The target was a PAS domain-containing protein from Ferrovibrio sp.

Target sequence: MEHGLASLIVDMPDAKLQAVARHWMTLHYAGGGIPRLRAVDALQLGQALSDIWILDLHDDGMPRVHLAGETLADWFGRCLKGLRLSEIYNADMLPLILNMVRQVSETPAILLQQAHSLPTNRSFTVPFHRLALPLCDDAGAIRHVLGISVFSSRAGHGQGPVRTSIERERLYPLRVTAAERAASTERAAAMVA

Starting binder: MRRRVYVTRHRVSRDEIPFDDDDDDYLLAIYAVRDPDNGRRYYRVFIRDGDDYYYVEVYDDDD

Folding the sequences together gives this model.
Amino acid sequence: MEHGLASLIVDMPDAKLQAVARHWMTLHYAGGGIPRLRAVDALQLGQALSDIWILDLHDDGMPRVHLAGETLADWFGRCLKGLRLSEIYNADMLPLILNMVRQVSETPAILLQQAHSLPTNRSFTVPFHRLALPLCDDAGAIRHVLGISVFSSRAGHGQGPVRTSIERERLYPLRVTAAERAASTERAAAMVA
Amino acid sequence: MRRRVYVTRHRVSRDEIPFDDDDDDYLLAIYAVRDPDNGRRYYRVFIRDGDDYYYVEVYDDDD
């Protein structure tokens, strides 16, 4: 019961990511599965609320922003709610972002990334950490991704579409056999290597 | 006597929702708000629960 929670929380590099992970893990153990969006409690997210985002997953394969905190809206220079990911990321970045969403929703798994963002109109990069976790709808199907992106600096945002370069990532598979867990770990290591 | 006092539900009509989002369930929007009198930051989190619309205020209390 407490093993997965302790390991995930310790791996979080930032207190806001830790708060999101802790809340998700609490719901996970209380409910015995992937939490429902309706169970997410904004009071438990606290200061992380400015940095969270939620995606709705659709059968057309193009997720839409359910909501996003002010940090991402500021970073992209626009309100993000309701936008398709294809309206946010250009053709070069979109496949990478869609792959991230598929890793979380289809494995299913929790994904932790150390990354850099390069605003389109700037020549410098901004480090950030991203945590993404699956959520179910009321029918028990994985239809959402809860995430949080914490940037090391607020400089340079407000410039529209950005490039993302993923430096490291770790995948936490949620329901696998020992053989399937080993295969998922090898896939994750190959991506990082 | 201590009651839970950090969460107040502020009922709103559908017309008061900042976004026209007829199909959203539950968490609708998060707005960062700064109190003009004291500069304290907090969040308004808009929620739909069936036919009920409300927001809660989540205070940034890390002093």
């Amino acid at each position: 019961m407490e093993h997965g929670l302790a390991s995930l929380i310790v791996d979080m590099p930032d207190a806001k990511l830790q708060a999101v992970a802790r809340h998700w893990m609490t719901l996970h153990y209380a409910g015995g599965g992937i939490p429902r969006l309706r169970a997410v409690d904004a009071l438990q997210l606290g200061q992380a609320l400015s940095d969270i985002w939620i995606l709705d997953l659709h059968d057309d394969g193009m997720p839409r922003v359910h909501l996003a905190g002010e940090t991402l809206a500021d970073w992209f220079g626009r309100c993000l709610k309701g936008l398709r990911l294809s309206e946010i990321y250009n053709a070069d970045m979109l496949p990478l972002i869609l792959n991230m969403v598929r890793q979380v929703s289809e494995t299913p798994a929790i994904l932790l990334q150390q990354a850099h963002s390069l605003p389109t109109n700037r020549s410098f990069t901004v480090p950030f950490h991203r945590l993404a976790l699956p959520l179910c709808d009321d029918a028990g199907a994985i239809r959402h991704v809860l995430g949080i992106s914490v940037f090391s600096s607020r400089a340079g945002h407000g410039q529209g579409p950005v490039r993302t370069s993923i430096e490291r990532e770790r995948l936490y598979p949620l329901r696998v056999t020992a053989a399937e867990r080993a295969a998922s770990t090898e896939r994750a290591a190959a991506m990082v290597a | 006597m201590r009651r839970r006092v950090y969460v107040t539900r502020h009922r709103v009509s559908r017309d008061e929702i900042p976004f026209d989002d007829d199909d959203d369930d539950y968490l609708l929007a998060i707005y960062a708000v700064r109190d003009p009198d004291n500069g304290r930051r907090y969040y308004r989190v808009f929620i739909r629960d069936g036919d009920d619309y409300y927001y809660v205020e989540v205070y940034d209390d890390d002093d």

All structures and binding effects were computed, not measured.

## Variant 1

Y26A with R41L ranked lower than the starting binder, which remained the reference, or best design so far. Binder Y26 had rested against target L37, R38 and V40, hydrogen-bonding to the V40 backbone, while binder R41 paired with target E70. Neither new side chain could form those polar bonds, but the variant could not be placed reliably, leaving the cause open.

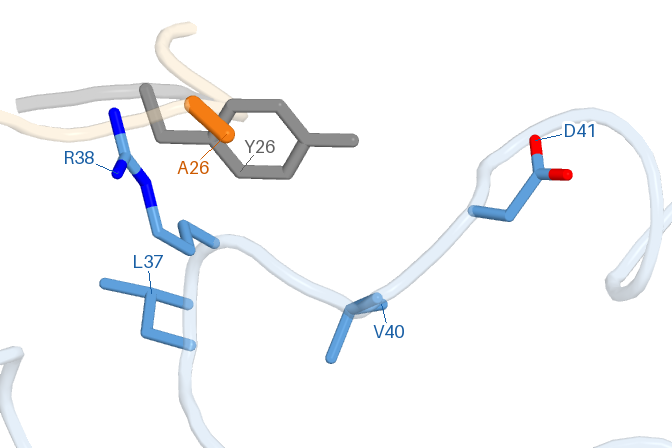
Y26A near target L37, R38, V40 and D41, with the old side chain gray, the new one orange and target residues blue. Throughout, dashed lines are the polar contacts of just the one model drawn; the text goes by what most predictions agree on, which may be fewer bonds.

## Variant 2

V12I and D24S raised predicted affinity and became part of the reference. Binder loop residue D24 had formed a salt bridge with target K81 but lay near the acidic target D56. Serine hydrogen-bonded to K81 instead, plausibly relieving repulsion. Position 12 had no stable target contact with either residue.

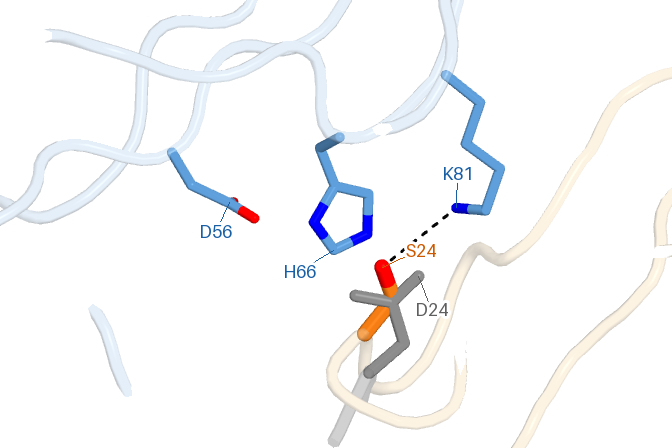
D24S with target D56, H66 and K81.

## Variant 3

With L27I and Y43F, the modelled interaction got weaker, and both were dropped. In binder strand 2, I27 kept leucine's contacts with target V40 and the H66 backbone and added L67. In strand 3, F43 still met target L49 and S50. Binder Y26 lost its hydrogen bonds to the target backbone, so isoleucine's branching may have shifted the neighboring loop.

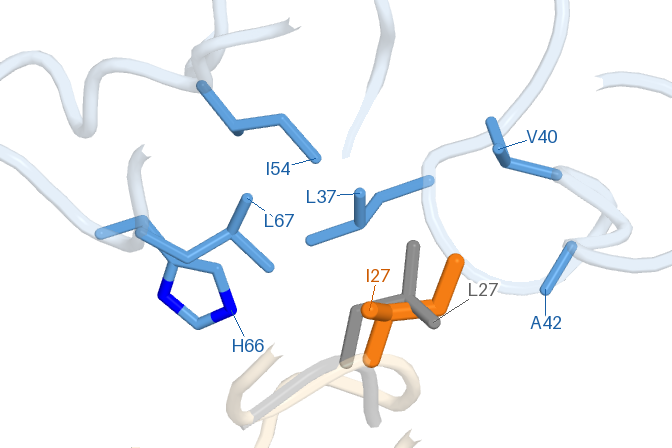
L27I among target L37, V40, A42, I54, H66 and L67.

## Variant 4

L27V plus D49N was predicted to weaken binding greatly, so the reference stood. Valine shortened the binder side chain facing target V40, and asparagine removed the strand 3 charge that had paired with target R38. Either could have mattered, as no dependable binding pose emerged.

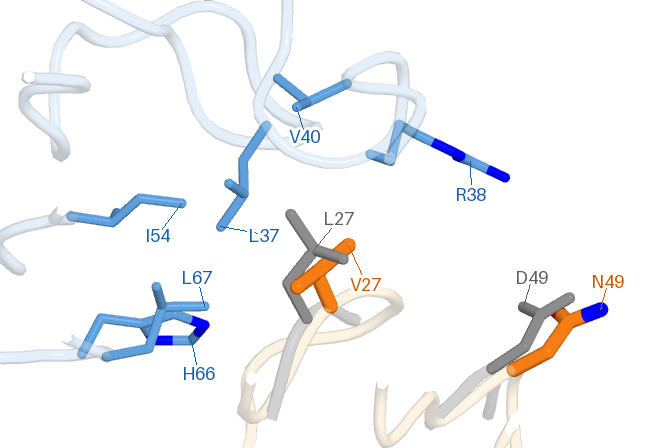
L27V and D49N with target L37, R38, V40, I54, H66 and L67.

## Variant 5

Predicted affinity fell with S24W and Y43F, and neither was kept. Binder W24 traded serine's hydrogen bond to target K81 for one to D56, and lay against H66, K81 and G82. Binder F43 added target Q47 to its neighbors. These broader contacts did not explain the decline.

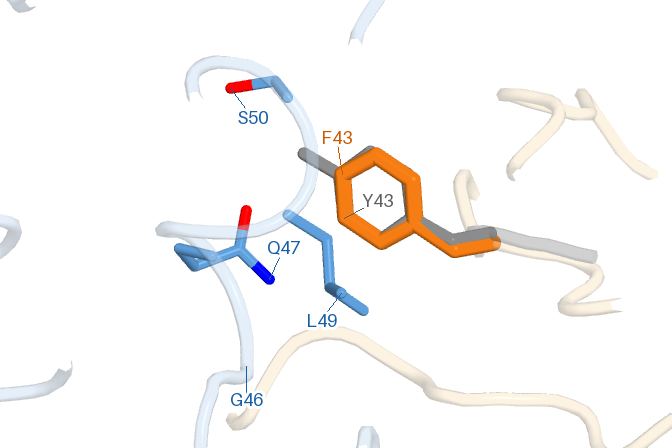
Y43F beside target G46, Q47, L49 and S50.

## Variant 6

D21G with L27Y ranked lower and was set aside. Binder D21 had only grazed target K81, and glycine made no lasting contact. Binder Y27 reached beyond target V40 to L37, A42 and L67, hydrogen-bonding to the V40 and A42 backbones. Binder Y26 meanwhile lost L37 and its own hydrogen bonds, suggesting that the larger ring displaced existing interactions.

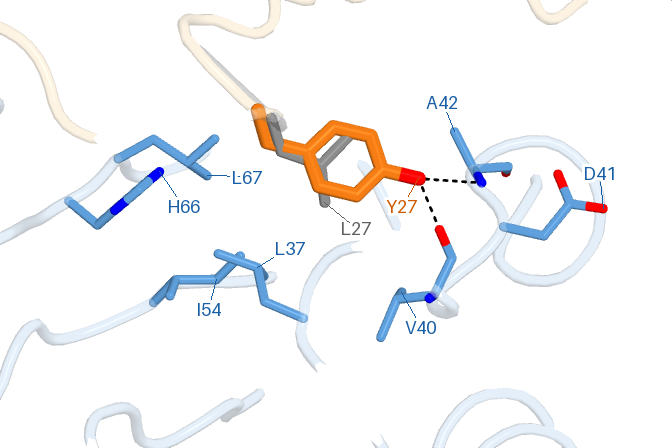
L27Y among target L37, V40, D41, A42, I54, H66 and L67.

## Variant 7

A32W and D61L were expected to reduce affinity, leaving the reference unchanged. In binder strand 2, tryptophan leaned on target E70, which alanine had only brushed. Position 61 stayed out of steady contact, and binder D21 gained a salt bridge with target K81. These gains did not account for the outcome.

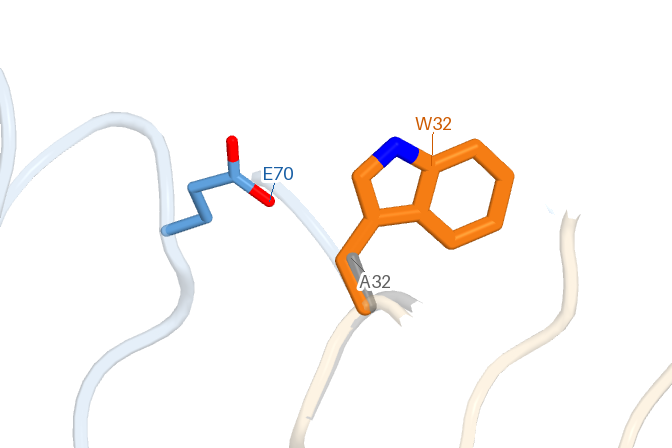
A32W beside target E70.

## Variant 8

The modelled interaction got stronger with V58I and D60F, and both were carried forward. In binder strand 4, I58 kept target A42 and L43 but lost L49. Binder F60 covered target G46 and L49, whereas aspartate had touched Q47, which now hydrogen-bonded to binder Y43. A ring probably suited this largely nonpolar helical surface better than a charge, though neither edit was tested alone.

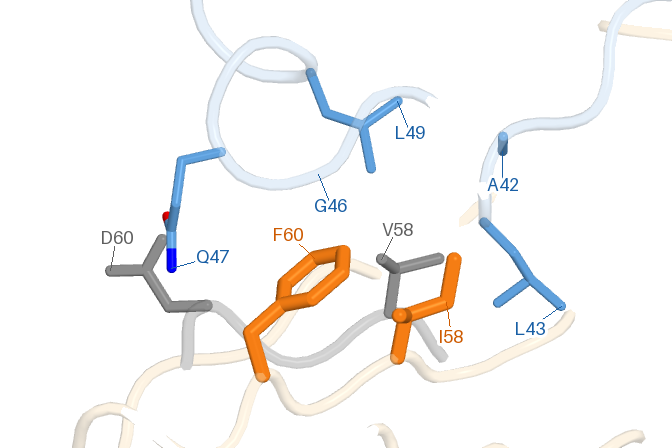
V58I and D60F with target A42, L43, G46, Q47 and L49.

## Variant 9

R3K with D49W sharply lowered predicted affinity and was discarded. Binder position 3 had no consistent target contact before or after. W49 lost aspartate's salt bridge to target R38 and gained nothing. Binder D25 also lost its bridge to R38, and Y26 its hydrogen bond to target V40. As with D49N, leaving R38 short of acidic partners was a plausible cost.

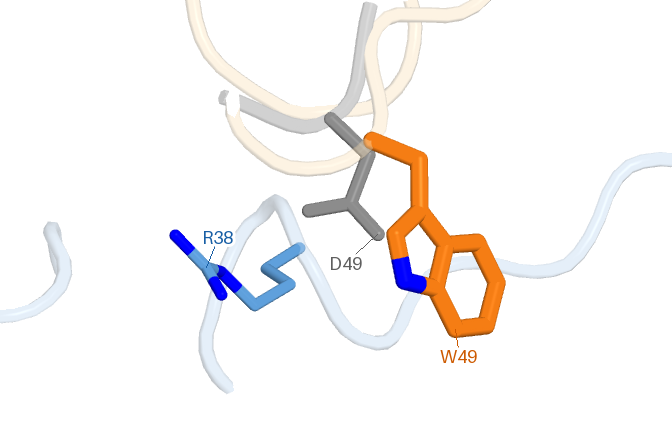
D49W near target R38.

## Variant 10

S24K and L28D ranked far lower and were not retained. Binder S24 had lightly touched target D56, H66 and K81, while binder L28 made a backbone hydrogen bond to K81. The new binding pose was uncertain. Lysine might have repelled target K81, or replacing leucine might have unsettled strand 2.

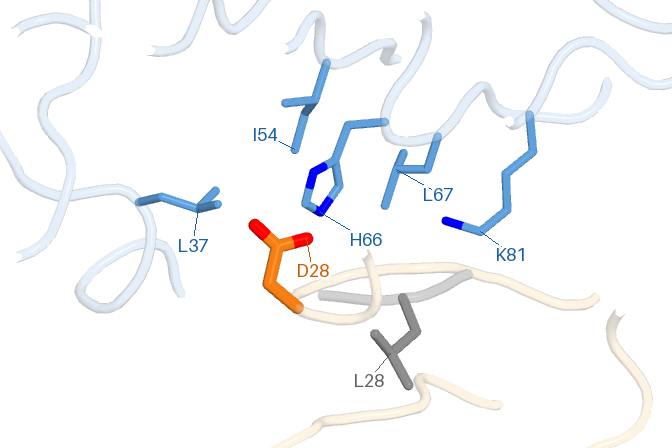
L28D, laid onto the earlier design's pose, with target L37, I54, H66, L67 and K81.

## Variant 11

L27K together with L28F was expected to reduce affinity severely, and the reference held. The two binder leucines had made backbone hydrogen bonds to target H66 and K81, respectively. The model found no convincing placement. A charge beside nonpolar target V40, or extra bulk at 28, may have disrupted this strand's fit.

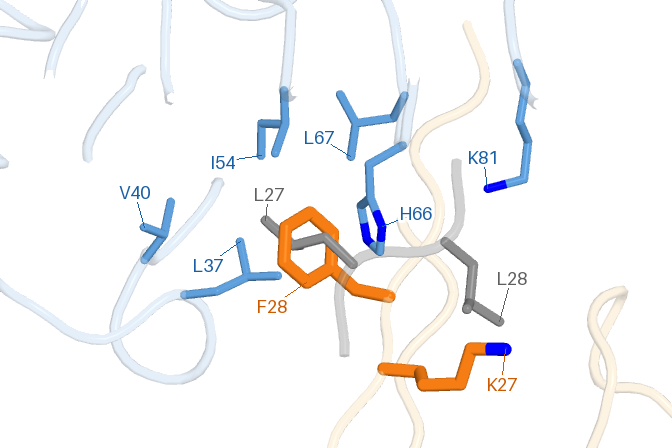
L27K and L28F with target L37, V40, I54, H66, L67 and K81.

## Variant 12

For R3Y with Y26E, predicted affinity fell steeply, so both were rejected. Binder R3 had no stable target partner, whereas Y26 had lain against target L37, R38 and V40. Glutamate might have sat poorly by the nonpolar L37 and V40, but the pose was too uncertain to tell.

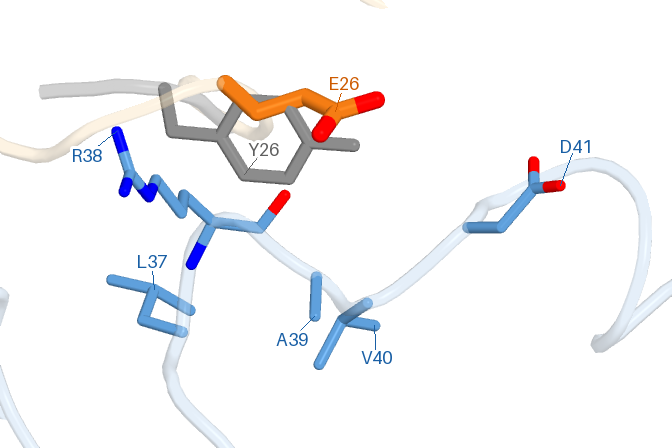
Y26E near target L37, R38, A39, V40 and D41.

## Variant 13

R4I and Y43F were predicted to strengthen binding and entered the reference. Unlike arginine, binder I4 settled against target L43, and binder M1 gained helical target residues A15, K16 and A19. Binder F43 gave up hydrogen bonds to target Q47 and S50 while staying in contact, and F60 lost target L49. Since Y43F had also appeared in two lower-ranked variants, the new nonpolar N-terminal contacts were the likelier benefit.

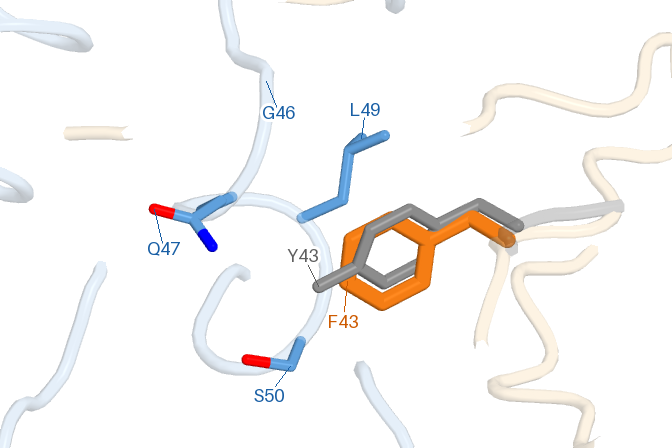
Y43F with target G46, Q47, L49 and S50.

## Variant 14

R11S with F43I ranked higher, giving a new reference. Position 11, in binder strand 1, had no persistent target contact either way. Binder I43 kept target L49 but released Q47 and S50, and binder I58 lost target A42. The contacts did not explain the gain, though they suggested that a ring was unnecessary at 43.

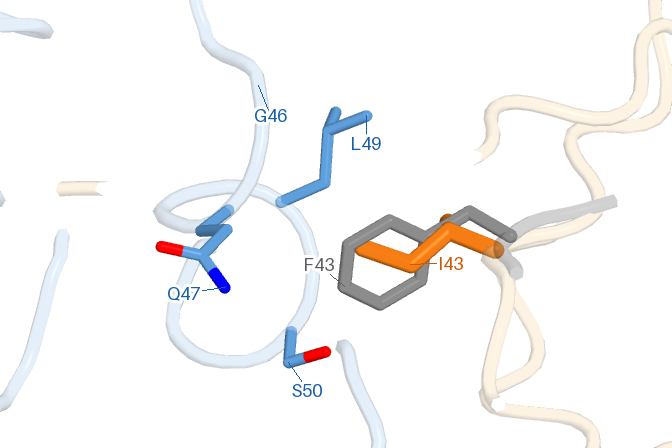
F43I beside target G46, Q47, L49 and S50.

## Variant 15

D25N and Y26G were expected to enhance affinity and were adopted. Binder N25 still touched target R38 but exchanged aspartate's salt bridge there, and a backbone bond to H66, for a hydrogen bond to D138. Binder G26 lost tyrosine's hydrogen bonds and only skimmed target L37 and R38. Binder A29 gained target K81, and D22 hydrogen-bonded to target H66 despite nearing D56. Glycine's flexibility may have let the loop resettle in a way alanine and glutamate could not, although N25 could also have been responsible.

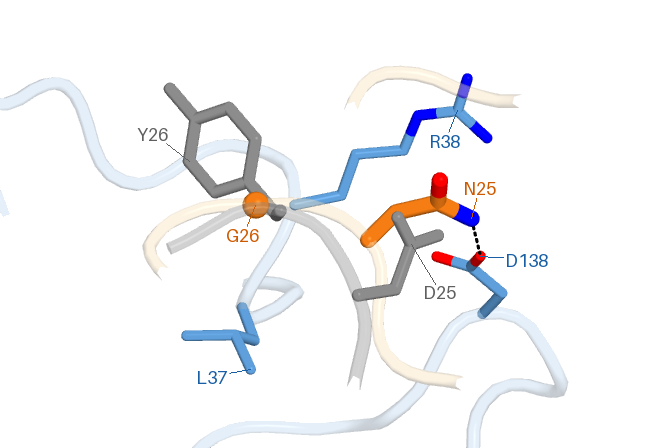
D25N and Y26G, with the old binder laid onto the new pose, near target L37, R38 and D138.

## What the predictions favor

Variant 15 was the best overall, ranking far above the start with a confidently modelled interface. It carried R4I, R11S, V12I, D24S, D25N, Y26G, Y43I, V58I and D60F.

Final binder: MRRIVYVTRHSISRDEIPFDDDDSNGLLAIYAVRDPDNGRRYIRVFIRDGDDYYYVEIYFDDD

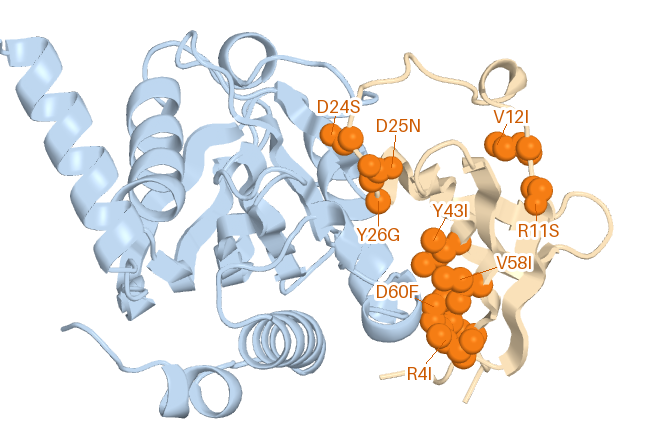
The final complex, with the target pale blue, the binder pale orange and side chains changed from the start as orange spheres.

Because edits came in pairs, preferences at single positions remained inferences. The predictions favored keeping binder strand 2, with L27 against target V40, I30 against I52 and L67, and backbone bonds from L27 and L28 to H66 and K81. They also favored nonpolar cover for the target's helical surface: binder I4, V7 and I58 on L43, V45 on A42, I43 on L49, F60 on G46 and Q47, and M1 near A15 and A19. Target R38 appeared to want an acid at binder 49, while the adjoining binder loop did well with small, neutral S24, N25 and G26.

The changes to avoid, on these predictions, were replacing either binder leucine at 27 and 28, removing the charge at 49, and adding bulk at 24 or 32.